# An antibody against a TNase-like domain

Our target is a TNase-like domain-containing protein from Aminivibrio sp., possibly just one domain of it. The site spans strands, loops and a little helix, mixing many arginines with hydrophobic side chains.

The target sequence: MEEAARSGAGLWSRSENRIFNPSQVWSEATVLAGSFVTVRMTLERVEERGRRILLSQGRLTVTAYRNSRTEALLGLRKGDRVTVRGKLVLSPRGCEIPVASFLQVSRDSDG

The starting antibody Fv: VH: EVQLVESGGGLVQPGGSLRLSCAASGFTVSNYAIHWVRQAPGKGLEWVASILSEIGFISYADSVKGRFTISADTSKNTAYLQMNSLRAEDTAVYYCARAITGLFSPEGLFEYWGQGTLVTVSS VL: DIQMTQSPSSLSASVGDRVTITCRASQSTDDDFAWYQQKPGKAPKLLIYSDDELQSGVPSRFSGSRSGTDFTLTISSLQPEDFATYYCQQEGYYTTTFGQGTKVEIK

This is the structural model for those sequences.
Amino acid sequence: MEEAARSGAGLWSRSENRIFNPSQVWSEATVLAGSFVTVRMTLERVEERGRRILLSQGRLTVTAYRNSRTEALLGLRKGDRVTVRGKLVLSPRGCEIPVASFLQVSRDSDG
Amino acid sequence: EVQLVESGGGLVQPGGSLRLSCAASGFTVSNYAIHWVRQAPGKGLEWVASILSEIGFISYADSVKGRFTISADTSKNTAYLQMNSLRAEDTAVYYCARAITGLFSPEGLFEYWGQGTLVTVSS
Amino acid sequence: DIQMTQSPSSLSASVGDRVTITCRASQSTDDDFAWYQQKPGKAPKLLIYSDDELQSGVPSRFSGSRSGTDFTLTISSLQPEDFATYYCQQEGYYTTTFGQGTKVEIK
């Protein structure tokens, strides 16, 4: 199953194995809300506000409550390419993917 | 310049209906969250409803669910609050407000406010 | 849902006083908090967002802080233009809640 999903072929390229970019997430937000998504991002902002870490590109924001499992995310920088896995949430602030662990955010290999 | 102007308030009987308008200028209404917040005479602020129409987000306070409908019309750059089955406790000044930004991080807190429009629900 | 209990409901103070207003959430939350100032007949004005970020154009005598479930607005040296009603706000994903307000009056 995993090989077919990675190739993007056939049945396995549907919702749970599709890799999105932020603009696709934004345009499909109503359909994707509540679903677990995989998003490839080039970070435009890495911020700490209040008790939260914010990683964003366009109107998509990855959010994390700062703790020992998420603090490593502050090592990311503007321009970093990352793949994020998490549940899409809609709010008045737009599209967010809350994450509880740095394991949900991986830096893409040198591309 | 960002501006919000409410209109459509007035005197209405209990059980009646009103439609409030929030005319926006200086930004495109569908690209930002628009909120309705009300304030009964001599009382505090109460959030009523929110819309971010570009992504189809809509939410209501429990006190108005099923009676009020928030919407936006991009062609008129205006948000609306349709208020049905009005009650005396709906008497308030109704403000519309816009979030700080729509481009980057979630700054959904209310930076821009209109002047308010008064709704009086009385027999 | 989170209930916000704002205290005091009113206070009297003199120009130059340090004023502290507290908002307490009924339970622990990761939601963002804000503070607003409202003068009679006017719309509210955003002072503090994201717990402690000062909004542009707001004087530095205003500050916000968070400790556990307590959120505090501090005015380090009260000025004549600061006599107003202040509201806290908690912003959740789907809903938002204001505190009931604190009226700051001249002594």

Numbering is sequential along each chain, not by an antibody scheme. Antibody residues carry VH or VL, and unlabelled residues are the target's. All structures and outcomes here are model predictions, so experiments could tell a different story.

At the start, VH E54 and VH I55 lie against W26, VH F57 covers a neighbouring loop, and CDR-H3 and the VL loops meet several arginines. Each trial mutates the best design so far, which we call the incumbent.

## CDR-H2, CDR-H3 and the P92 loop

We begin with VH F57->Y + VH G108->S. The phenylalanine rests on L90, S91 and P92, while the glycine has no steady contact. This pair is expected to hurt, and the complex has no reliable pose. The added hydroxyl may suit that largely nonpolar patch poorly, though the serine could also disturb CDR-H3.

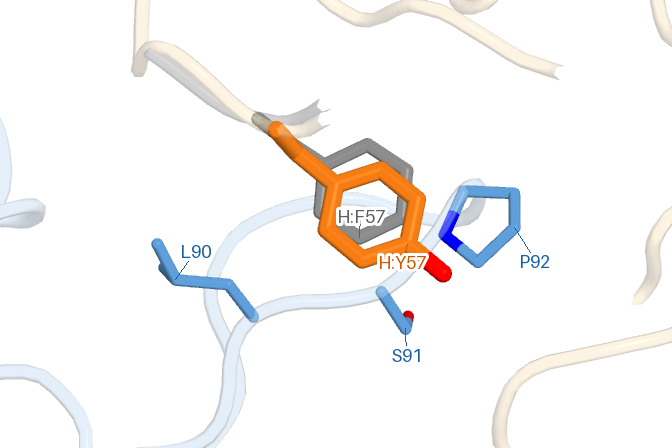
VH F57->Y beside target L90, S91 and P92, with the old side chain gray, the new one orange and target residues blue. Each close-up shows one of several predicted models, with close polar atoms joined by dashes; the text counts only contacts that most of the models share.

Next comes VH G102->F + VH P106->D + VH E111->D + VL Y94->N. The proline lies against L54 and R93, the glycine grazes R59, the tyrosine grazes V89 and L90, and the glutamate has no steady partner. The change is expected to make little difference, so the incumbent stays. VH F102 takes over L54 and R93, while VH D106, close to the like-charged E47, replaces VH E107 in the salt bridge to R49. Contacts seem mostly to change hands.

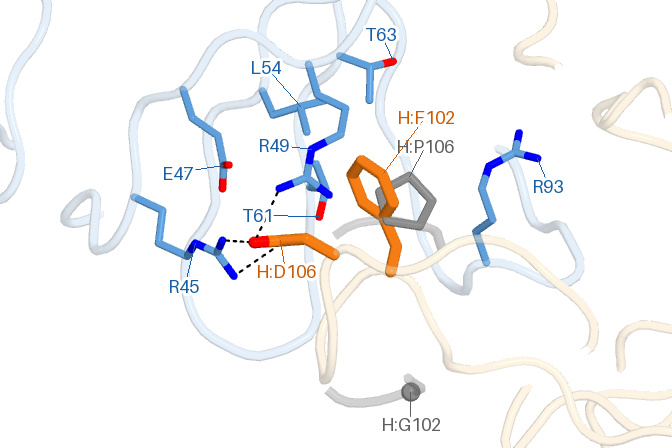
VH P106->D + VH G102->F, with the old binder laid onto the new pose, near target R49, L54 and R93.

Now take VH S105->F + VL E91->W. The serine hydrogen-bonds to R49, and the glutamate forms a salt bridge with R93. We expect this to hurt badly. No dependable pose emerges, plausibly because bulky rings replace polar partners of the arginines.

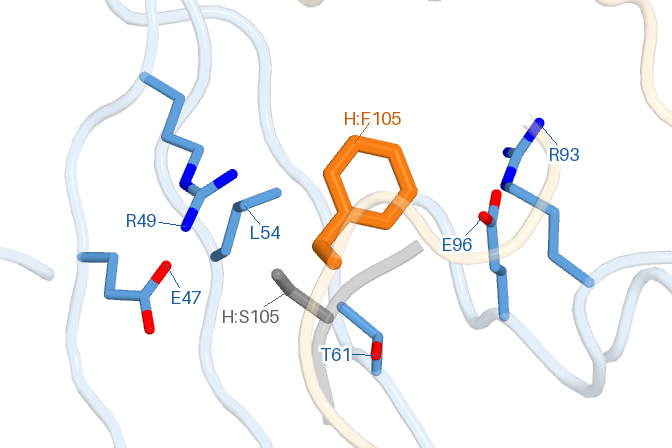
VH S105->F near target R49, L54, T61 and R93.

With VH F57->H + VL E53->L, we revisit the ring on L90, S91 and P92 and change a glutamate without steady contacts. The pair is expected to hurt severely, leaving the docking uncertain. Histidine is smaller and more polar than phenylalanine and may cover the patch less well, but the leucine's effect cannot be separated out.

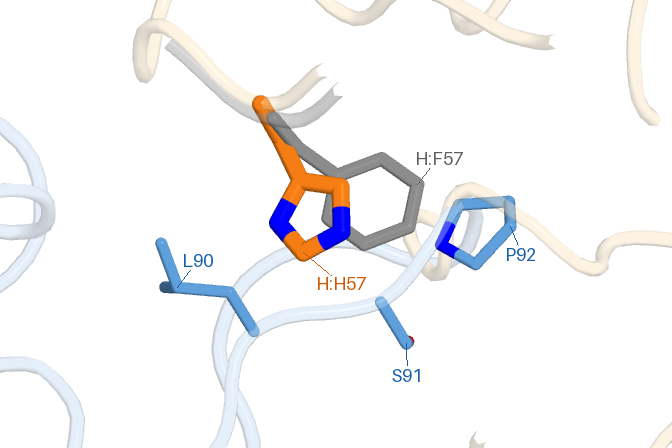
VH F57->H near target L90, S91 and P92, with the variant laid onto the earlier design's pose.

## CDR-H3 and the VL loops

In VH P106->G + VL D30->Y, the proline gives up its place on L54 and R93, and the aspartate its place on Y65. The pair is expected to help and becomes the incumbent. The backbone of VH G106 hydrogen-bonds to R52 and R93, VL Y30 lies against Y65, and VH L103 reaches R59. Glycine offers a backbone NH and a flexibility that proline lacks, and an aromatic ring may suit Y65, so either could contribute.

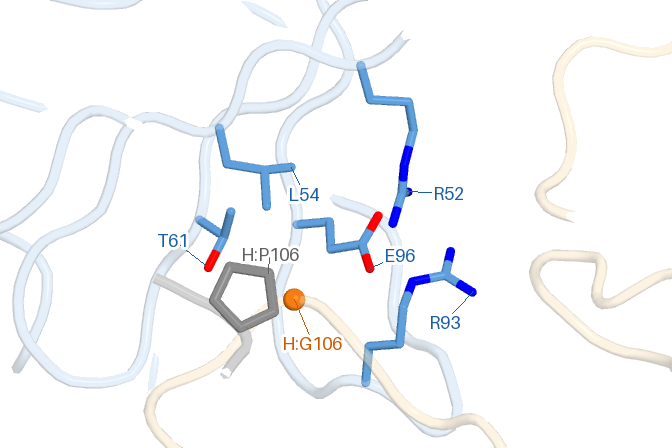
VH P106->G among target R52, L54, T61 and R93.

The next trial is VH F104->A + VH E107->R + VL Y30->M + VL D51->N. In order, the old residues lean on G58 and R59, pair with R49, rest on Y65 and brush R51. This set is expected to hurt greatly, and its pose is unreliable. Putting a positive charge where an acid faced R49 is one likely cause, alongside the loss of the rings.

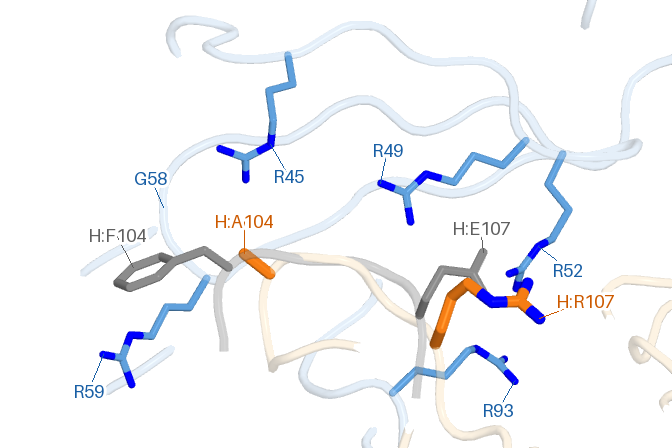
VH F104->A + VH E107->R near target R49, G58 and R59.

Consider VL E53->R + VL Y93->R. The glutamate still has no steady partner, and the tyrosine now sits on V89, S91, E96 and P98. These mutations are expected to help, and both are carried forward. VL R93 keeps V89 and P98, forms a salt bridge with E96, and hydrogen-bonds through its backbone to the target's R93. VL R53 lies against R49 despite their shared charge. Reaching an acid on this basic surface may explain the gain.

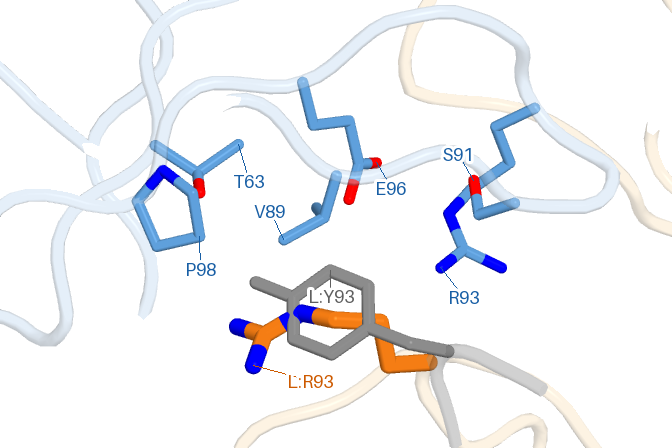
VL Y93->R near target V89, R93, E96 and P98.

## Around P92 and the target's R93

VH F57->L + VL R53->S replaces the ring on L90, S91 and P92 and the arginine beside R49. It is expected to hurt considerably, with no trustworthy pose. Leucine keeps the hydrophobic character but lacks a flat face, so shape may matter here. As before, though, a second mutation shares the result.

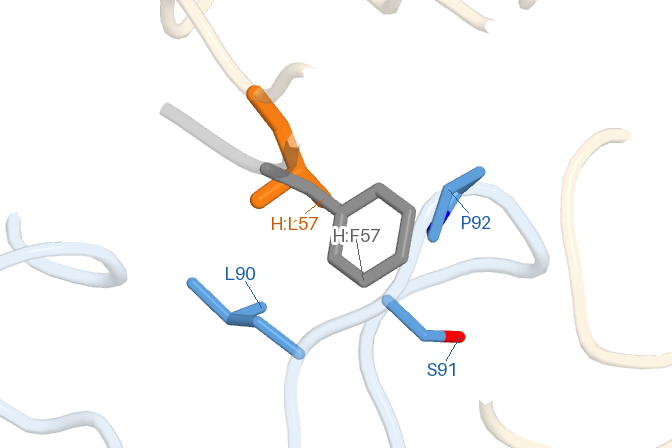
VH F57->L next to target L90, S91 and P92.

We turn to VH H35->K + VL E91->D. The histidine touches P92, and the glutamate pairs with R93. Here the mutations are expected to hurt a great deal, and the antibody is no longer placed with confidence. Aspartate may be too short to reach R93, while lysine adds positive charge near it.

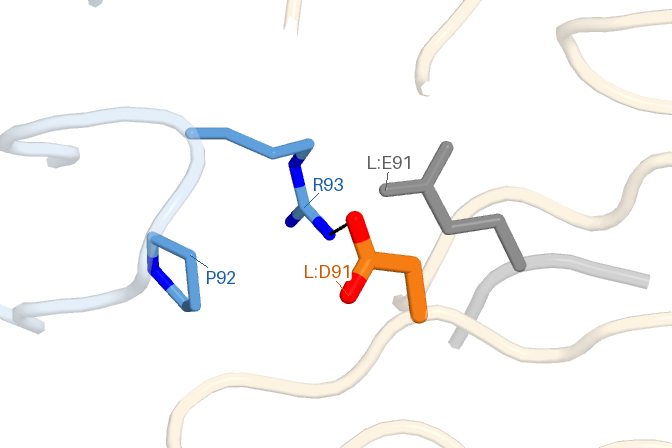
VL E91->D beside target P92 and R93.

Then comes VH S105->R + VH G108->H. In this incumbent the serine only skims R49, T61 and R93, and the glycine skims R93. The pair is expected to hurt sharply. With no clear pose to inspect, we can only suspect crowding, and repulsion between the new arginine and the target's own.

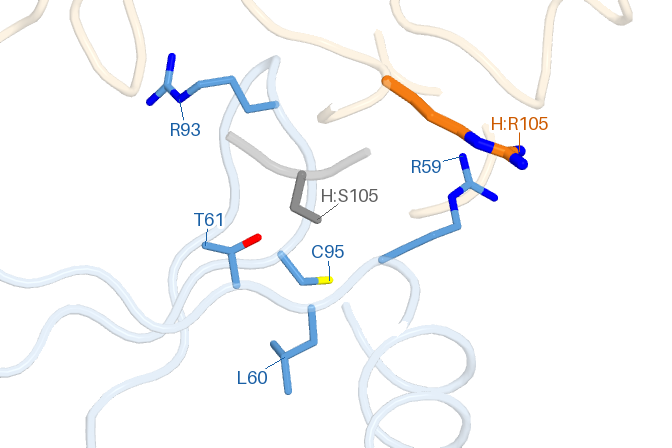
VH S105->R near target R59, T61 and R93, with the variant laid onto the earlier design's pose.

Now try VH L52->G + VH E107->D + VL S50->L + VL R93->I. The leucine brushes W26 and the P92 loop, and the serine brushes R49 and G50. The glutamate pairs with R49, while the arginine pairs with E96 and touches V89 and P98. We expect the combination to hurt heavily, and its placement is unresolved. Isoleucine cannot pair with E96 and the shorter acid may miss R49, although any of these mutations could contribute.

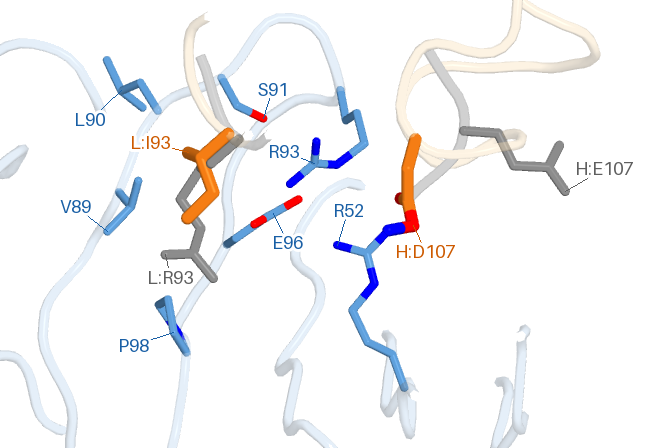
VL R93->I + VH E107->D near target R52, V89, E96 and P98.

## The face around R45, R49 and R52

In VH G106->D + VL D32->M, the glycine by now only grazes R49, R52 and R93, and the aspartate pairs with R52. The trial is expected to help, giving a new incumbent. VH D106 forms a salt bridge with R45, which also hydrogen-bonds to the backbone of VH F104. VL M32 settles on R49, while R52 finds VL D31 and the backbone of VL Y30. The likely advantage is that R45 is recruited while R52 keeps an acidic partner.

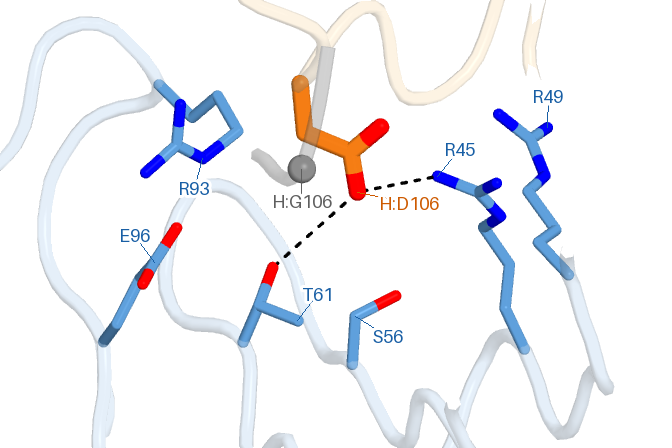
VH G106->D near target R45, R49, T61 and R93.

VH G108->N + VL M32->D changes a glycine that brushes R93 and swaps the methionine on R49 back to aspartate. This is expected to hurt. VL D32 regains R52 and VH N108 touches P92, but VH F104 leaves R45 for T61, T63 and R93, and VL Y30 loses its bond to R52. The restored salt bridge apparently fails to make up for that rearrangement.

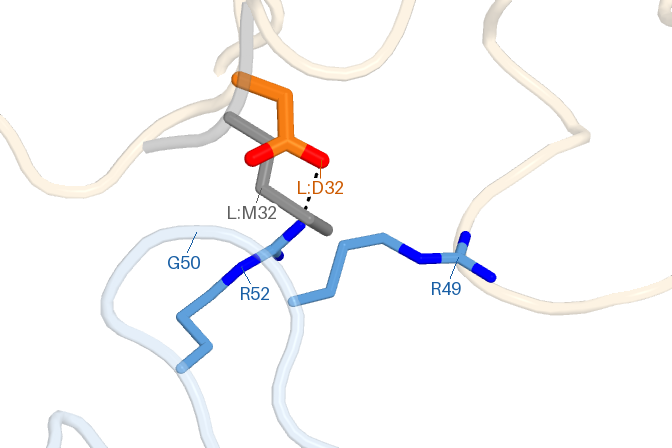
VL M32->D beside target R49, G50 and R52.

Next is VH L103->P + VH F104->G + VH D106->Y + VH G108->N. The leucine has no steady contact, the phenylalanine and aspartate both engage R45, and the glycine skims R93. The set is expected to help, and all of it is kept. VH P103 rests on W26 and R59, and the backbone of VH G104 hydrogen-bonds to R45, T61 and the backbone of R93. VH Y106 spreads over L54, T61, T63, R93 and E96 and hydrogen-bonds to R52, while VH N108 has no lasting contact. Removing one ring may let the loop lie closer and seat another, though no single mutation can claim the gain.

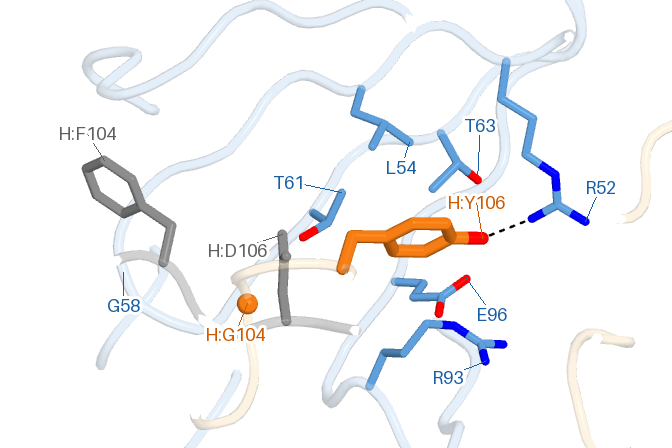
VH D106->Y + VH F104->G among target R52, L54, T61, T63 and R93.

## CDR-H3 across the strands

Take VH P103->V + VH G104->S + VH S105->G + VH L109->M. The proline lies on W26 and R59, and the glycine bonds to R45, T61 and R93. The serine grazes R45 and R49, and the leucine has no steady partner. These mutations are expected to hurt. VH S104 gains bonds to R59 and C95, and VH G105 takes over the backbone bond to R93. However, VH V103 makes only glancing contact, VH Y106 loses R52 and T63, and VH E54 loses its hydrogen bond to W26. The loop probably shifts into a poorer fit.

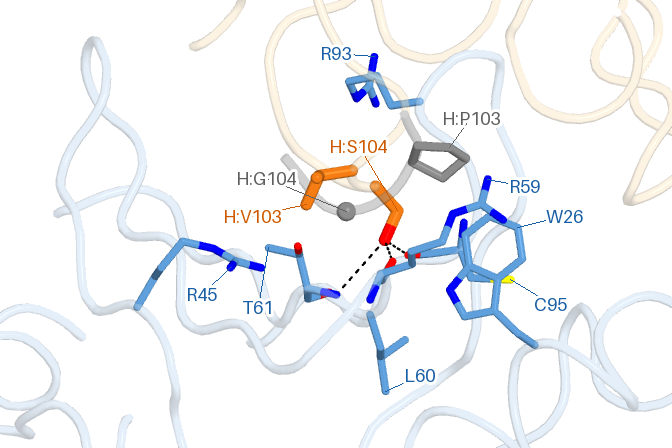
VH G104->S + VH P103->V near target W26, R59, T61 and C95.

VH Y106->F + VH E107->Q removes the hydroxyl that bonds to R52 and the charge that pairs with R49. It is expected to hurt substantially. Both new side chains touch the same surfaces as before, but those polar links vanish, as does the backbone bond from VH G104 to R93. Packing alone seems insufficient here, although we cannot say which loss matters more.

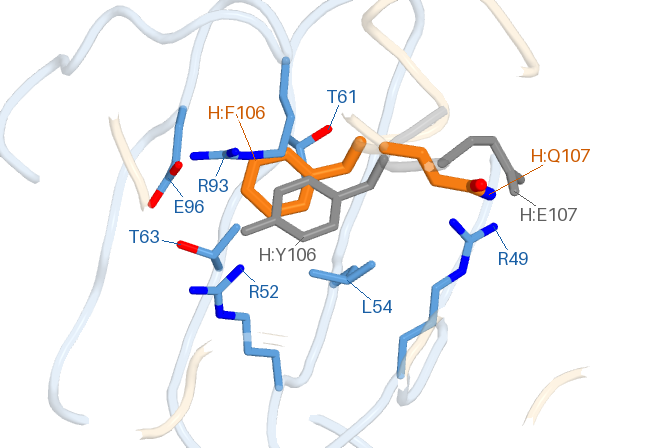
VH Y106->F + VH E107->Q near target R49, R52, L54 and R93.

In VH Y106->D + VL R53->E, the tyrosine leaves its broad patch and R52, and the arginine leaves R49 and the backbone of E48. The pair is expected to hurt, so the incumbent stands. VH D106 forms a salt bridge with R49 and touches L54, while VL E53 finds no steady partner. Aspartate belonged to an earlier gain, but in this remodelled loop it probably covers too little of the surface.

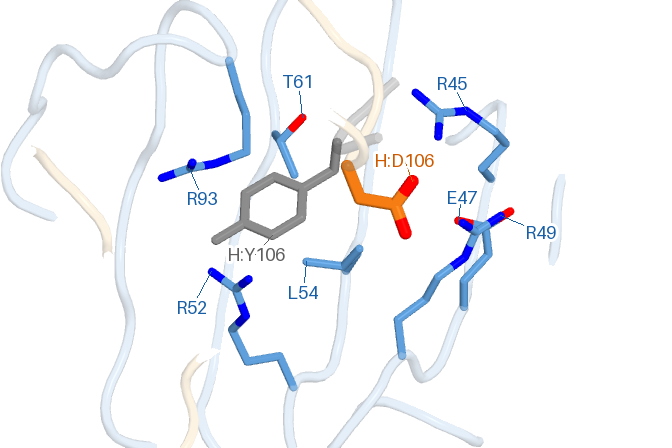
VH Y106->D near target R49, R52, L54 and T61.

## The whole interface

The best design is the one that introduces VH Y106. It carries VH L103->P + VH F104->G + VH P106->Y + VH G108->N and VL D30->Y + VL D32->M + VL E53->R + VL Y93->R. Together these are expected to help greatly over the start, and the modelled interface is confident.

Its sequence: VH: EVQLVESGGGLVQPGGSLRLSCAASGFTVSNYAIHWVRQAPGKGLEWVASILSEIGFISYADSVKGRFTISADTSKNTAYLQMNSLRAEDTAVYYCARAITGPGSYENLFEYWGQGTLVTVSS VL: DIQMTQSPSSLSASVGDRVTITCRASQSTYDMFAWYQQKPGKAPKLLIYSDDRLQSGVPSRFSGSRSGTDFTLTISSLQPEDFATYYCQQEGRYTTTFGQGTKVEIK

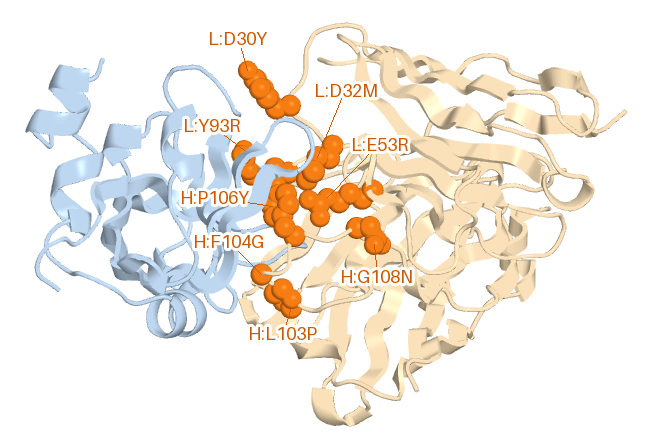
The whole final complex, with the target pale blue, the binder pale orange and side chains that differ from the start as orange spheres.

So what does this target want? Since mutations always come in groups, the lessons for single positions are inferences. The predictions favor phenylalanine at VH 57 on L90, S91 and P92, beside hydrophobic VH I55 and acidic VH E54, which meets W26 and R59. In CDR-H3 they favor proline at VH 103, glycine at VH 104 for close backbone bonding, tyrosine at VH 106 to cover the strands and reach R52, and glutamate at VH 107 for R49. On the VL side, they favor an aromatic VL 30 on Y65, an acidic VL 31 for R52, methionine at VL 32 and arginine at VL 53 against R49, and arginine at VL 93 for E96.

They disfavor replacing VH F57, placing bulky residues at VH 105, shortening or replacing the glutamates at VH 107 and VL 91, and stripping the polar groups from VH 106 and VH 107 together. Simply adding acids is not enough on this arginine-rich site. The modelled preference is for well-placed charges supported by close packing and backbone hydrogen bonds.